Building up an antibody interface on an RlpA-like barrel

The target is an RlpA-like double-psi beta-barrel domain-containing protein from Bacillales, possibly a single domain of it.

Target sequence: MTAAVGEGSPYKCGQVLQIKNVSIPNPKEILVVVVDEVKGFPQNKLNLHEKAFEALGSKTSVGTIKIEITSVLH

The binder is an antibody Fv, with heavy and light chains each numbered sequentially.

Starting design: VH: QVQLQQWGAGLLKPSETLSLTCAVYGVSLGLIHDYWIRQPPGKGLEWIGEISSSGSTDYNPSLKSRVTISVDTSKNQFSLKLSSVTAADTAVYYCARKEGDYLPDGGDLEEIWGQGTMVTVSS VL: DIQMTQSPSSLSASVGDRVTITCRASQSIGLDLNWYQQKPGKAPKLLIYAVDDLASGVPSRFSGSGSGTDFTLTISSLQPEDFATYYCQQVLGYLFTFGQGTKLEIK

A model of the two together, with the target as the first chain:
């Protein structure tokens, strides 16, 4: 499970984030590894791999979901 | 900046196959899902189904036995086929593209629709 | 299937009015609720997603609120271009479903 971050993000490549899907009635939580930093991508944004989005319990065709970062694991 | 144009035959006889094509112009970023919606005259909206950039499809269970959505990535086009039509399939058919990302504190979601195609199935 | 019920089915209002349209889900959908605007002869246009996030180019007089089963679209000061039919849509389920629509008319 992987994610990318924007330039100047407080999250760095190699960090493990625990994230929670707060858009659904029974929120799911997963761990993702930050694997990339993307120029022009907004700071504090996470671009989730499609499999990570699905593991959070939403169809990818929803297009966007609200998430909460509940832990940063080193 | 993304634009969708759609086309296909607008008048069908019962038992024929409805076939519509949607072309996408412009550069899409983020996760892409292409989908079809229909609207019977004077009525509300019904989701028909969708296709992801990887070719994965989801269909409305009430239509699933008759519907096929396909993508042609070389032309940046996707299509709808609905077999065995009846008068109940008379509607305006829309294509749409959804582009999204997975963000804390709100994500950007873009959604662009085609102009619509009126499809009439004679009785 | 998740059913979406809008209220009212239609309403008349004047330019400058504050307008409220409601949408109720048959079961909790969390925050997976969109709003669309459709003018006669035109395709629907995404207005609000995730309950309260405005789509690109949508004026700030539009706002959304709610969670779970009860949702509201508000237009704070109605403009001439806002007369249209409004639809809510749930995107929690496998089958995305729309409300039946609310027609907003002049007067």
């Amino acid at each position: 499970m992987t994610a990318a971050v924007g330039e100047g993000s407080p999250y760095k490549c190699g960090q493990v984030l625990q994230i929670k899907n707060v858009s659904i009635p029974n929120p799911k939580e997963i761990l993702v590894v930050v694997v990339d930093e993307v120029k022009g991508f907004p700071q504090n944004k996470l671009n989730l791999h499609e499999k990570a989005f699905e593991a959070l319990g939403s169809k990818t065709s929803v297009g966007t979901i609200k998430i909460e970062i509940t832990s940063v694991l080193h | 900046q993304v634009q969708l144009q759609q086309w296909g035959a607008g008048l069908l006889k019962p038992s024929e196959t409805l076939s519509l094509t949607c072309a996408v112009y412009g550069v899409s970023l983020g996760l892409i899902h292409d989908y079809w919606i229909r609207q019977p005259p004077g009525k509300g909206l019904e989701w028909i189904g969708e296709i992801s950039s990887s070719g994965s499809t989801d269909y409305n269970p009430s239509l699933k036995s008759r519907v096929t959505i396909s993508v042609d990535t070389s032309k940046n086009q996707f299509s709808l086929k609905l077999s065995s039509v009846t008068a109940a399939d008379t509607a305006v058919y829309y294509c749409a593209r959804k582009e999204g990302d997975y963000l804390p504190d709100g994500g950007d979601l873009e959604e662009i629709w085609g102009q619509g195609t009126m499809v009439t199935v004679s009785s | 299937d998740i059913q979406m019920t809008q209220s009212p089915s239609s309403l008349s209002a004047s330019v400058g009015d504050r307008v409220t349209i409601t949408c109720r889900a048959s079961q909790s959908i969390g925050l997976d609720l969109n709003w669309y605007q459709q003018k006669p002869g035109k395709a629907p246009k995404l207005l609000i997603y995730a309950v309260d996030d405005l789509a690109s180019g949508v004026p700030s007089r539009f706002s959304g609120s709610g969670s779970g089963t009860d949702f509201t679209l508000t237009i704070s000061s109605l403009q001439p271009e806002d007369f249209a039919t409004y639809y809510c849509q749930q995107v929690l389920g496998y089958l995305f479903t729309f409300g039946q629509g609310t027609k907003l008319e002049i007067k």

The site spans the target's loop at Val22 to Pro25, the stretch from Phe41 to Phe53, and the run from Ser58 to Ile67, which ends in a strand. Binder residues are labelled heavy or light, and all others are the target's. None of these antibodies has been made or tested; every structure and binding effect is a prediction. Each step is compared with the baseline, the best design so far.

1. For binding to the target, glutamate in place of heavy Pro104 with tryptophan in place of light Ser28 is predicted to be detrimental. Proline rests against Leu46 and Ile67, whereas glutamate lies against Lys45. Tryptophan, like serine, meets only Pro25. Losing the hydrophobic contact may be the cost, though the swaps are not separated.

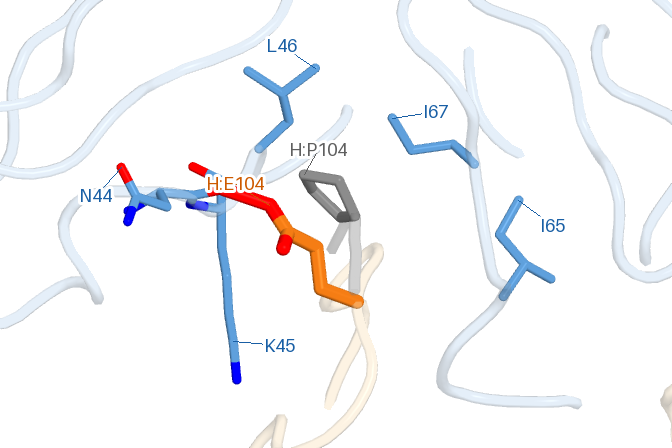
Glutamate in place of heavy Pro104 near Lys45, Leu46 and Ile67, with the old side chain gray, the new one orange and target residues blue. In every panel, a dashed line is a polar contact in that particular model; some don't hold up in repeat predictions, and the text doesn't count them.

2. The variant with phenylalanine in place of heavy Tyr102 and leucine in place of heavy Gly106, heavy Asp108 and light Phe96 shows reduced predicted binding. The new ring reaches beyond Phe53 to Leu48, target Glu50 and Thr60, but the leucines hardly engage. Light Leu96 gives up the packing against Lys59 and Ser61, and the salt bridges from heavy Glu50 and heavy Asp58 to Lys59 disappear. Disturbing this lysine's surroundings plausibly outweighs the added packing.

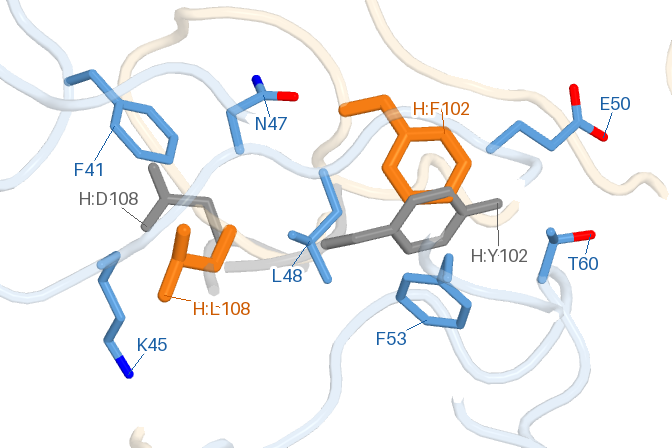
Phenylalanine in place of heavy Tyr102 and leucine in place of heavy Asp108, with Leu48, Phe53 and Thr60, the old binder overlaid on the new pose.

3. Threonine in place of light Ser28 with leucine in place of light Ile29 renders the binder neither more nor less potent in the prediction. Threonine keeps the Pro25 contact, and leucine only grazes Ser23 and Pro25, as isoleucine does. Light Asp52 loses its salt bridge to Lys66 at no evident cost. The baseline stands.

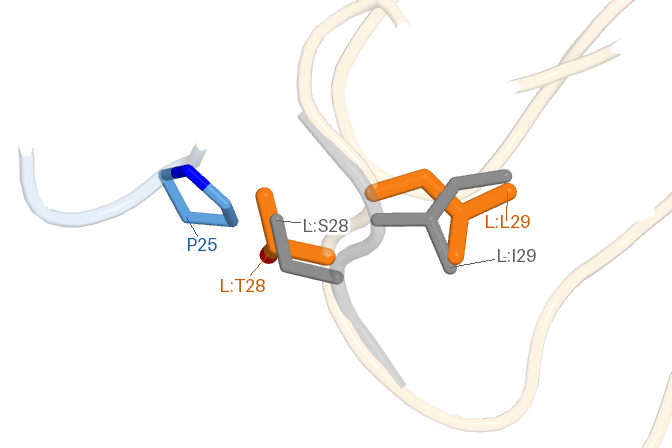
Threonine in place of light Ser28 and leucine in place of light Ile29, beside Pro25.

4. For binding, asparagine in place of heavy Asp105 is computed to be neutral. Aspartate only brushes Ile67. Asparagine lies against it, donates a hydrogen bond to its backbone and pairs main chain to main chain with Ile65. These contacts look useful but bring no clear gain, so the swap is not kept.

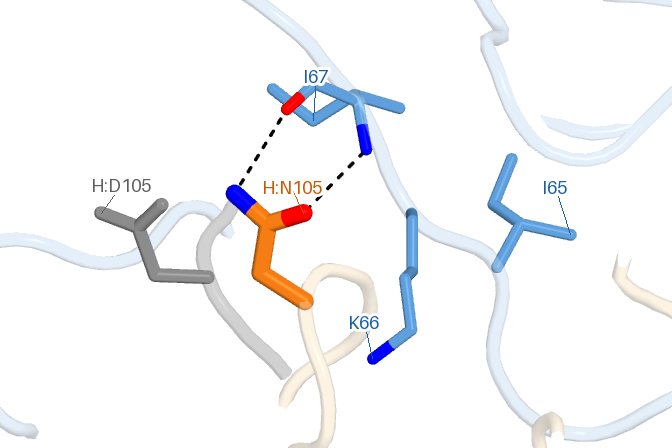
Asparagine in place of heavy Asp105, beside Ile65, Lys66 and Ile67.

5. The variant with serine in place of heavy Leu31, leucine in place of heavy Lys98, tryptophan in place of light Ser28 and phenylalanine in place of light Ile29 shows sharply reduced predicted binding. Leucine cannot reproduce the lysine's hydrogen bond to the Ser61 backbone, a likely contributor. Serine makes no lasting contact and the new rings add little, while light Leu92 leaves Ile24 and light Tyr94 loses its backbone bond to Lys59.

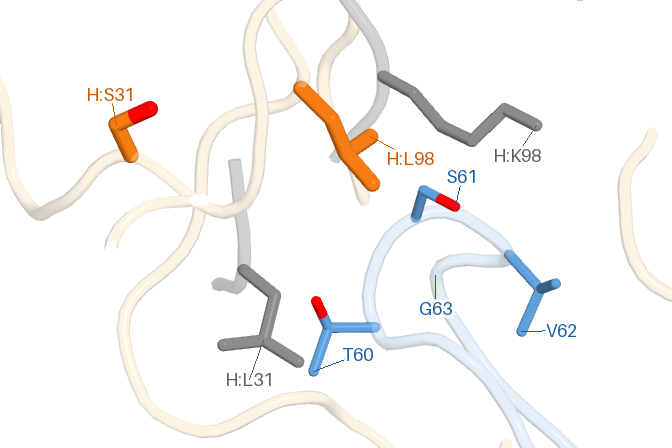
Leucine in place of heavy Lys98 and serine in place of heavy Leu31, near Thr60 to Gly63.

6. Isoleucine in place of light Leu31 leaves the binder's modelled potency about the same. Either isomer sits against Ser23 and Lys66 and keeps the main-chain bond to Ser23, which needs no particular side chain. The salt bridge from light Asp52 again drops out, and leucine stays.

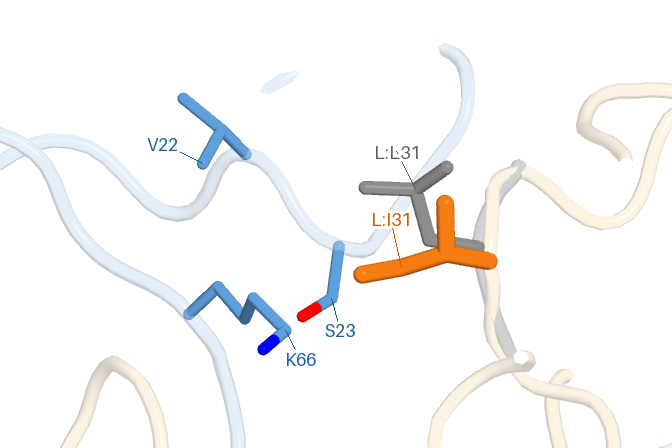
Isoleucine in place of light Leu31, with Val22, Ser23 and Lys66.

7. For binding, asparagine in place of heavy Leu31 is expected to be neutral. Leucine only skims Thr60 and asparagine finds no stable partner, so there seems little to lose. Heavy Leu103 picks up Asn47, but the baseline is unchanged.

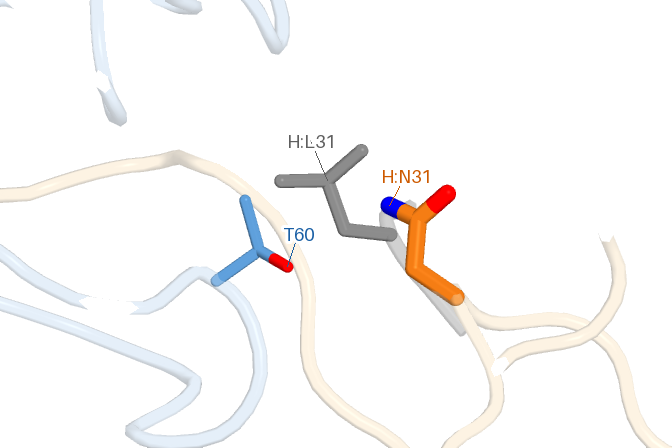
Asparagine in place of heavy Leu31, near Thr60.

8. The variant with alanine in place of heavy Pro104 and asparagine in place of heavy Asp105 shows improved predicted binding and becomes the baseline. Alanine keeps the Ile67 contact and forms a main-chain hydrogen bond with Leu46. Asparagine bonds to the backbones of Asn44, Ile65 and Ile67, while heavy Asp101 and heavy Leu103 engage Asn47. Since asparagine alone is neutral, alanine makes the difference in this pairing. Proline lacks a backbone NH and restricts the chain, so replacing it probably lets this CDR-H3 loop settle. Glutamate also has that NH yet brings no gain in step 1, so small size or the neighbouring asparagine may matter too.

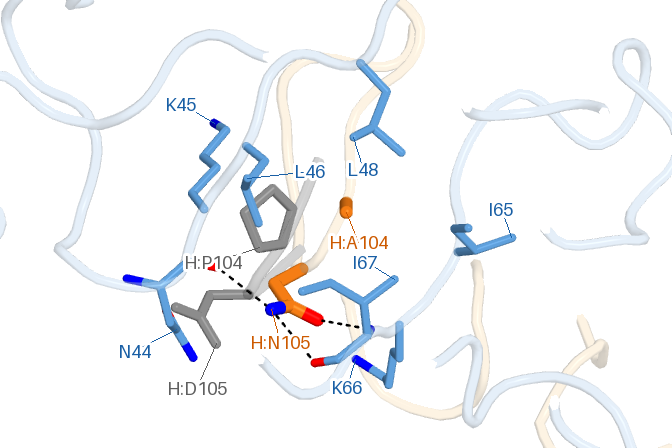
Alanine in place of heavy Pro104 and asparagine in place of heavy Asp105, with Asn44, Leu46, Ile65 and Ile67, the old binder overlaid on the new pose.

9. Glutamine in place of heavy His33, serine in place of heavy Tyr102, phenylalanine in place of heavy Leu103 and valine in place of light Ile29 together render the binder less potent in the prediction. In the baseline, the tyrosine spreads across Leu48, target Glu50, Phe53 and Thr60. Serine keeps the main-chain bond to Leu48 but lies against Phe53 alone, a likely weakness. Phenylalanine trades Asn47 for Lys45, glutamine bonds to Thr60 instead of the Ser61 backbone, and valine remains peripheral.

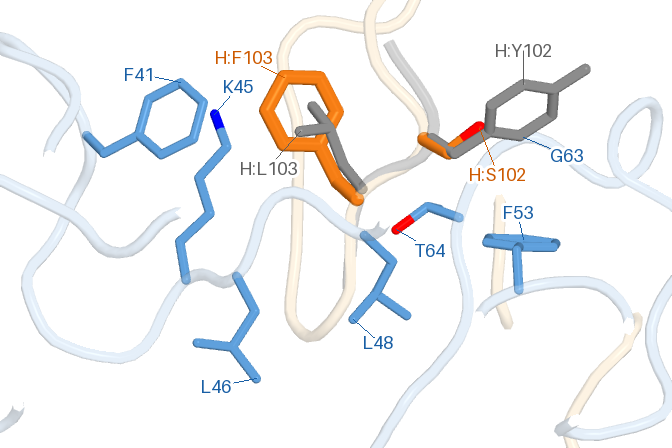
Phenylalanine in place of heavy Leu103 and serine in place of heavy Tyr102, with Phe41, Lys45, Leu48 and Phe53.

10. For binding, proline in place of heavy Tyr102 with isoleucine in place of light Val91 is predicted to be detrimental. Isoleucine meets Val62 just as valine does. Proline, like serine, reduces the tyrosine's broad packing to Phe53, and heavy Asn105 no longer rests on Asn44. The pattern suggests that this patch needs a large ring.

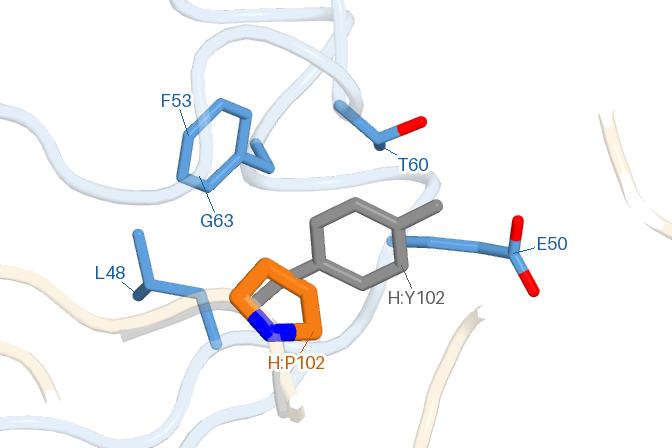
Proline in place of heavy Tyr102, with Leu48, target Glu50, Phe53 and Thr60.

11. The variant with tryptophan in place of heavy Lys98, leucine in place of heavy Tyr102, tyrosine in place of heavy Ala104 and glutamine in place of heavy Asn105 shows greatly reduced predicted binding. The new tyrosine touches Asn44 through Leu46 as well as Ile67, but the alanine's main-chain bond to Leu46 is gone. Tryptophan leans on Gly63 and loses the Ser61 bond, glutamine retains only the Ile65 pairing, and leucine no longer covers Leu48 or target Glu50. Added bulk apparently cannot replace well-placed hydrogen bonds.

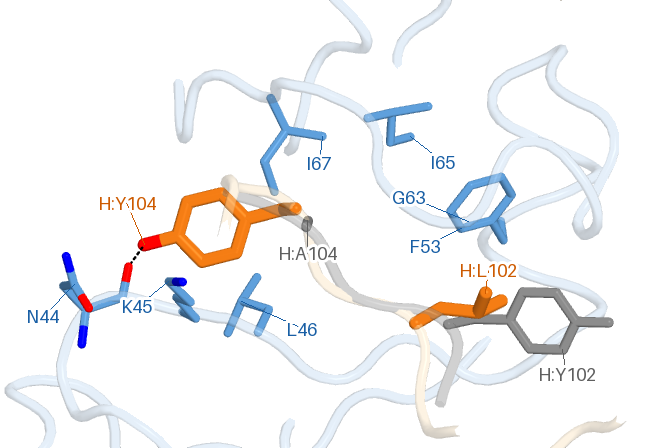
Tyrosine in place of heavy Ala104 and leucine in place of heavy Tyr102, with Asn44, Leu46, Phe53 and Ile67.

12. Glutamate in place of light Asp32 makes the binder neither more nor less potent, by prediction. The longer acid keeps Ser23, reaches Val62 and hydrogen bonds to Ser58. The contacts do not explain the lack of gain, and the baseline stands.

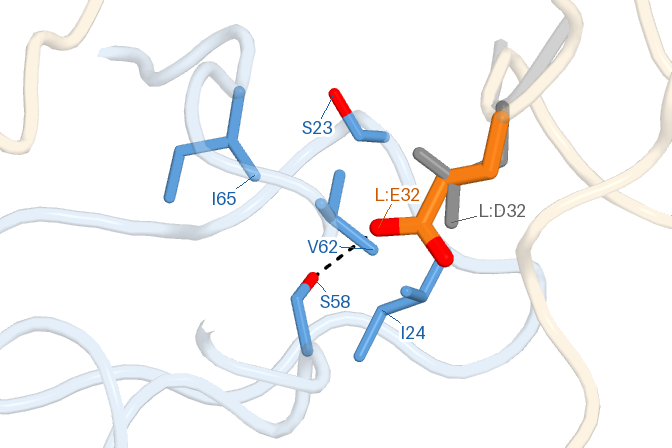
Glutamate in place of light Asp32, with Ser23, Ser58 and Val62.

13. For binding, phenylalanine in place of heavy Leu31 is computed to be beneficial, and it joins the baseline. Leucine has no lasting contact here, whereas the ring lies on Gly63. Glycine leaves its backbone exposed, which may suit a flat ring better than leucine or asparagine. Heavy Tyr102 and heavy Leu109 also close onto Gly63, although heavy Asp101 releases Asn47.

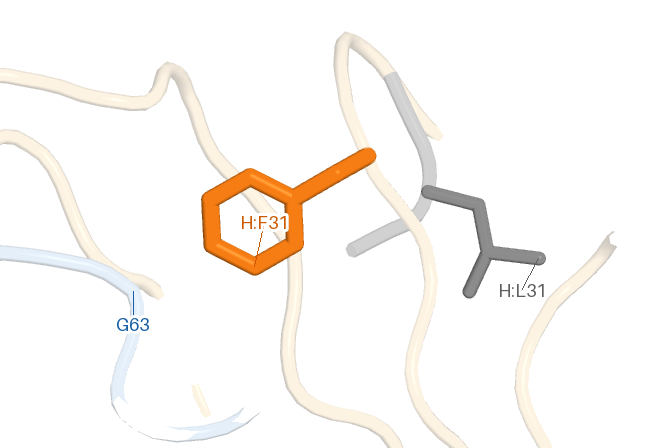
Phenylalanine in place of heavy Leu31, beside Gly63.

14. The variant with alanine in place of heavy Asp101 and arginine in place of heavy Tyr102 shows reduced predicted binding. Alanine gains Gly63, but heavy Phe31 loses it. Arginine adds backbone bonds yet forms no salt bridge with target Glu50, and it gives up the tyrosine's hydrogen bond to that residue and its packing on Leu48, Thr60 and Gly63. A flexible cation seems a poor substitute for the ring.

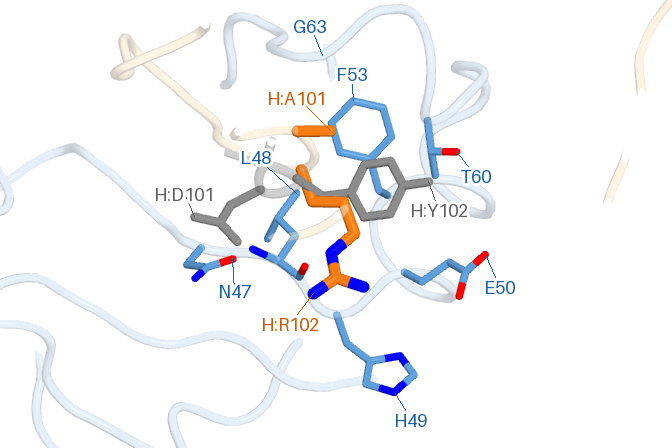
Arginine in place of heavy Tyr102 and alanine in place of heavy Asp101, with Leu48, target Glu50, Phe53 and Gly63.

15. Tyrosine in place of heavy His33, glutamate in place of heavy Gly55, asparagine in place of heavy Leu103 and glutamate in place of light Asp32 render the binder more potent in the prediction, and all enter the baseline. Asparagine exchanges leucine's Phe41 contact for Lys45, hydrogen bonds to Asn47 and pairs with the Gly63 and Ile65 backbones, a plausible match for this polar patch. Tyrosine still covers Thr60 and Ser61 and bonds to Thr60, without histidine's backbone bonds. Light Glu32, neutral alone earlier, reaches Ser58, and heavy Glu55 makes no stable contact. No single swap can be credited.

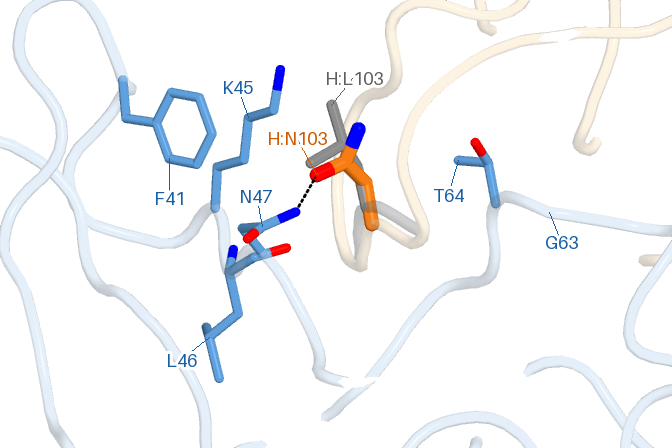
Asparagine in place of heavy Leu103, with Phe41, Lys45, Asn47 and Gly63.

16. For binding, glycine in place of heavy Asn105 is predicted to be detrimental, so asparagine stays. The main-chain bond to Ile65 survives, but the packing and hydrogen bonds at Asn44 and Ile67 vanish, and heavy Tyr102 and heavy Asn103 lose their bonds to Asn47. Though no better than aspartate in step 4, the amide now appears to steady the loop.

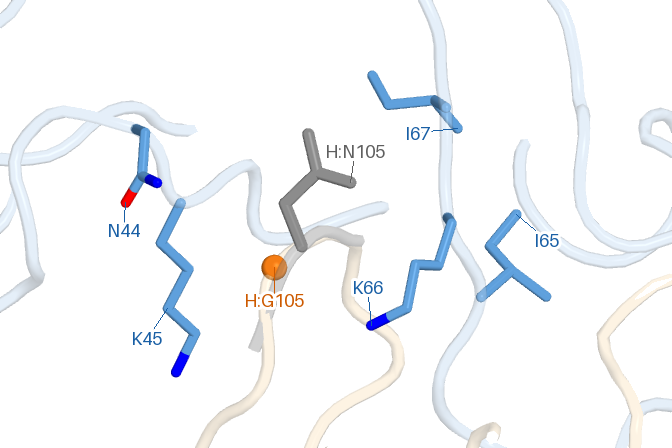
Glycine in place of heavy Asn105, with Asn44, Ile65 and Ile67.

The best design is the baseline from step 15, which also carries the swaps from steps 8 and 13. It is predicted to bind far better than the start, with a confidently modelled interface.

Final design: VH: QVQLQQWGAGLLKPSETLSLTCAVYGVSLGFIYDYWIRQPPGKGLEWIGEISSSESTDYNPSLKSRVTISVDTSKNQFSLKLSSVTAADTAVYYCARKEGDYNANGGDLEEIWGQGTMVTVSS VL: DIQMTQSPSSLSASVGDRVTITCRASQSIGLELNWYQQKPGKAPKLLIYAVDDLASGVPSRFSGSGSGTDFTLTISSLQPEDFATYYCQQVLGYLFTFGQGTKLEIK

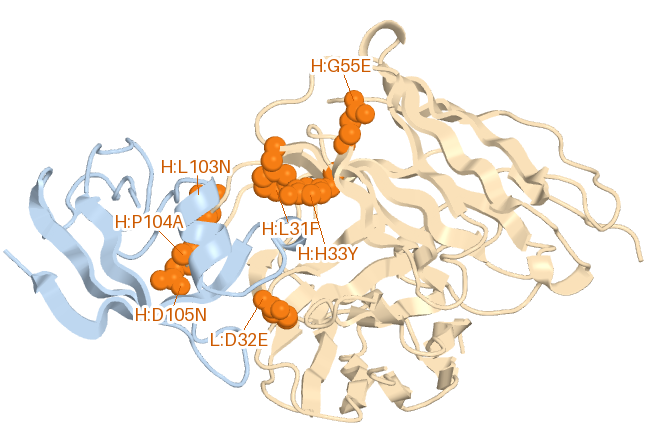
The final complex, with the target pale blue, the binder pale orange and side chains that differ from the start as orange spheres.

For this target, the predictions favor a CDR-H3 loop that hydrogen bonds to exposed backbone at Leu46, Leu48 and Gly63 to Ile67, with small heavy Ala104 between the amides of heavy Asn103 and heavy Asn105. They favor aromatic rings at heavy Tyr102 over Leu48 and Phe53, heavy Phe31 over Gly63, and heavy Tyr33 over Thr60 and Ser61. The better designs keep heavy Lys98 bonded to Ser61, and heavy Glu50, heavy Asp58 and light Phe96 around Lys59. The light chain adds hydrophobic cover from Ser23 to Pro25 and acids near Lys66, and tolerates conservative swaps in CDR-L1. The predictions disfavor glycine at heavy position 105. With less certainty, because these swaps come in groups, they also argue against replacing heavy Tyr102, putting a hydrophobic residue at heavy position 98, or placing a large or charged one at heavy position 104.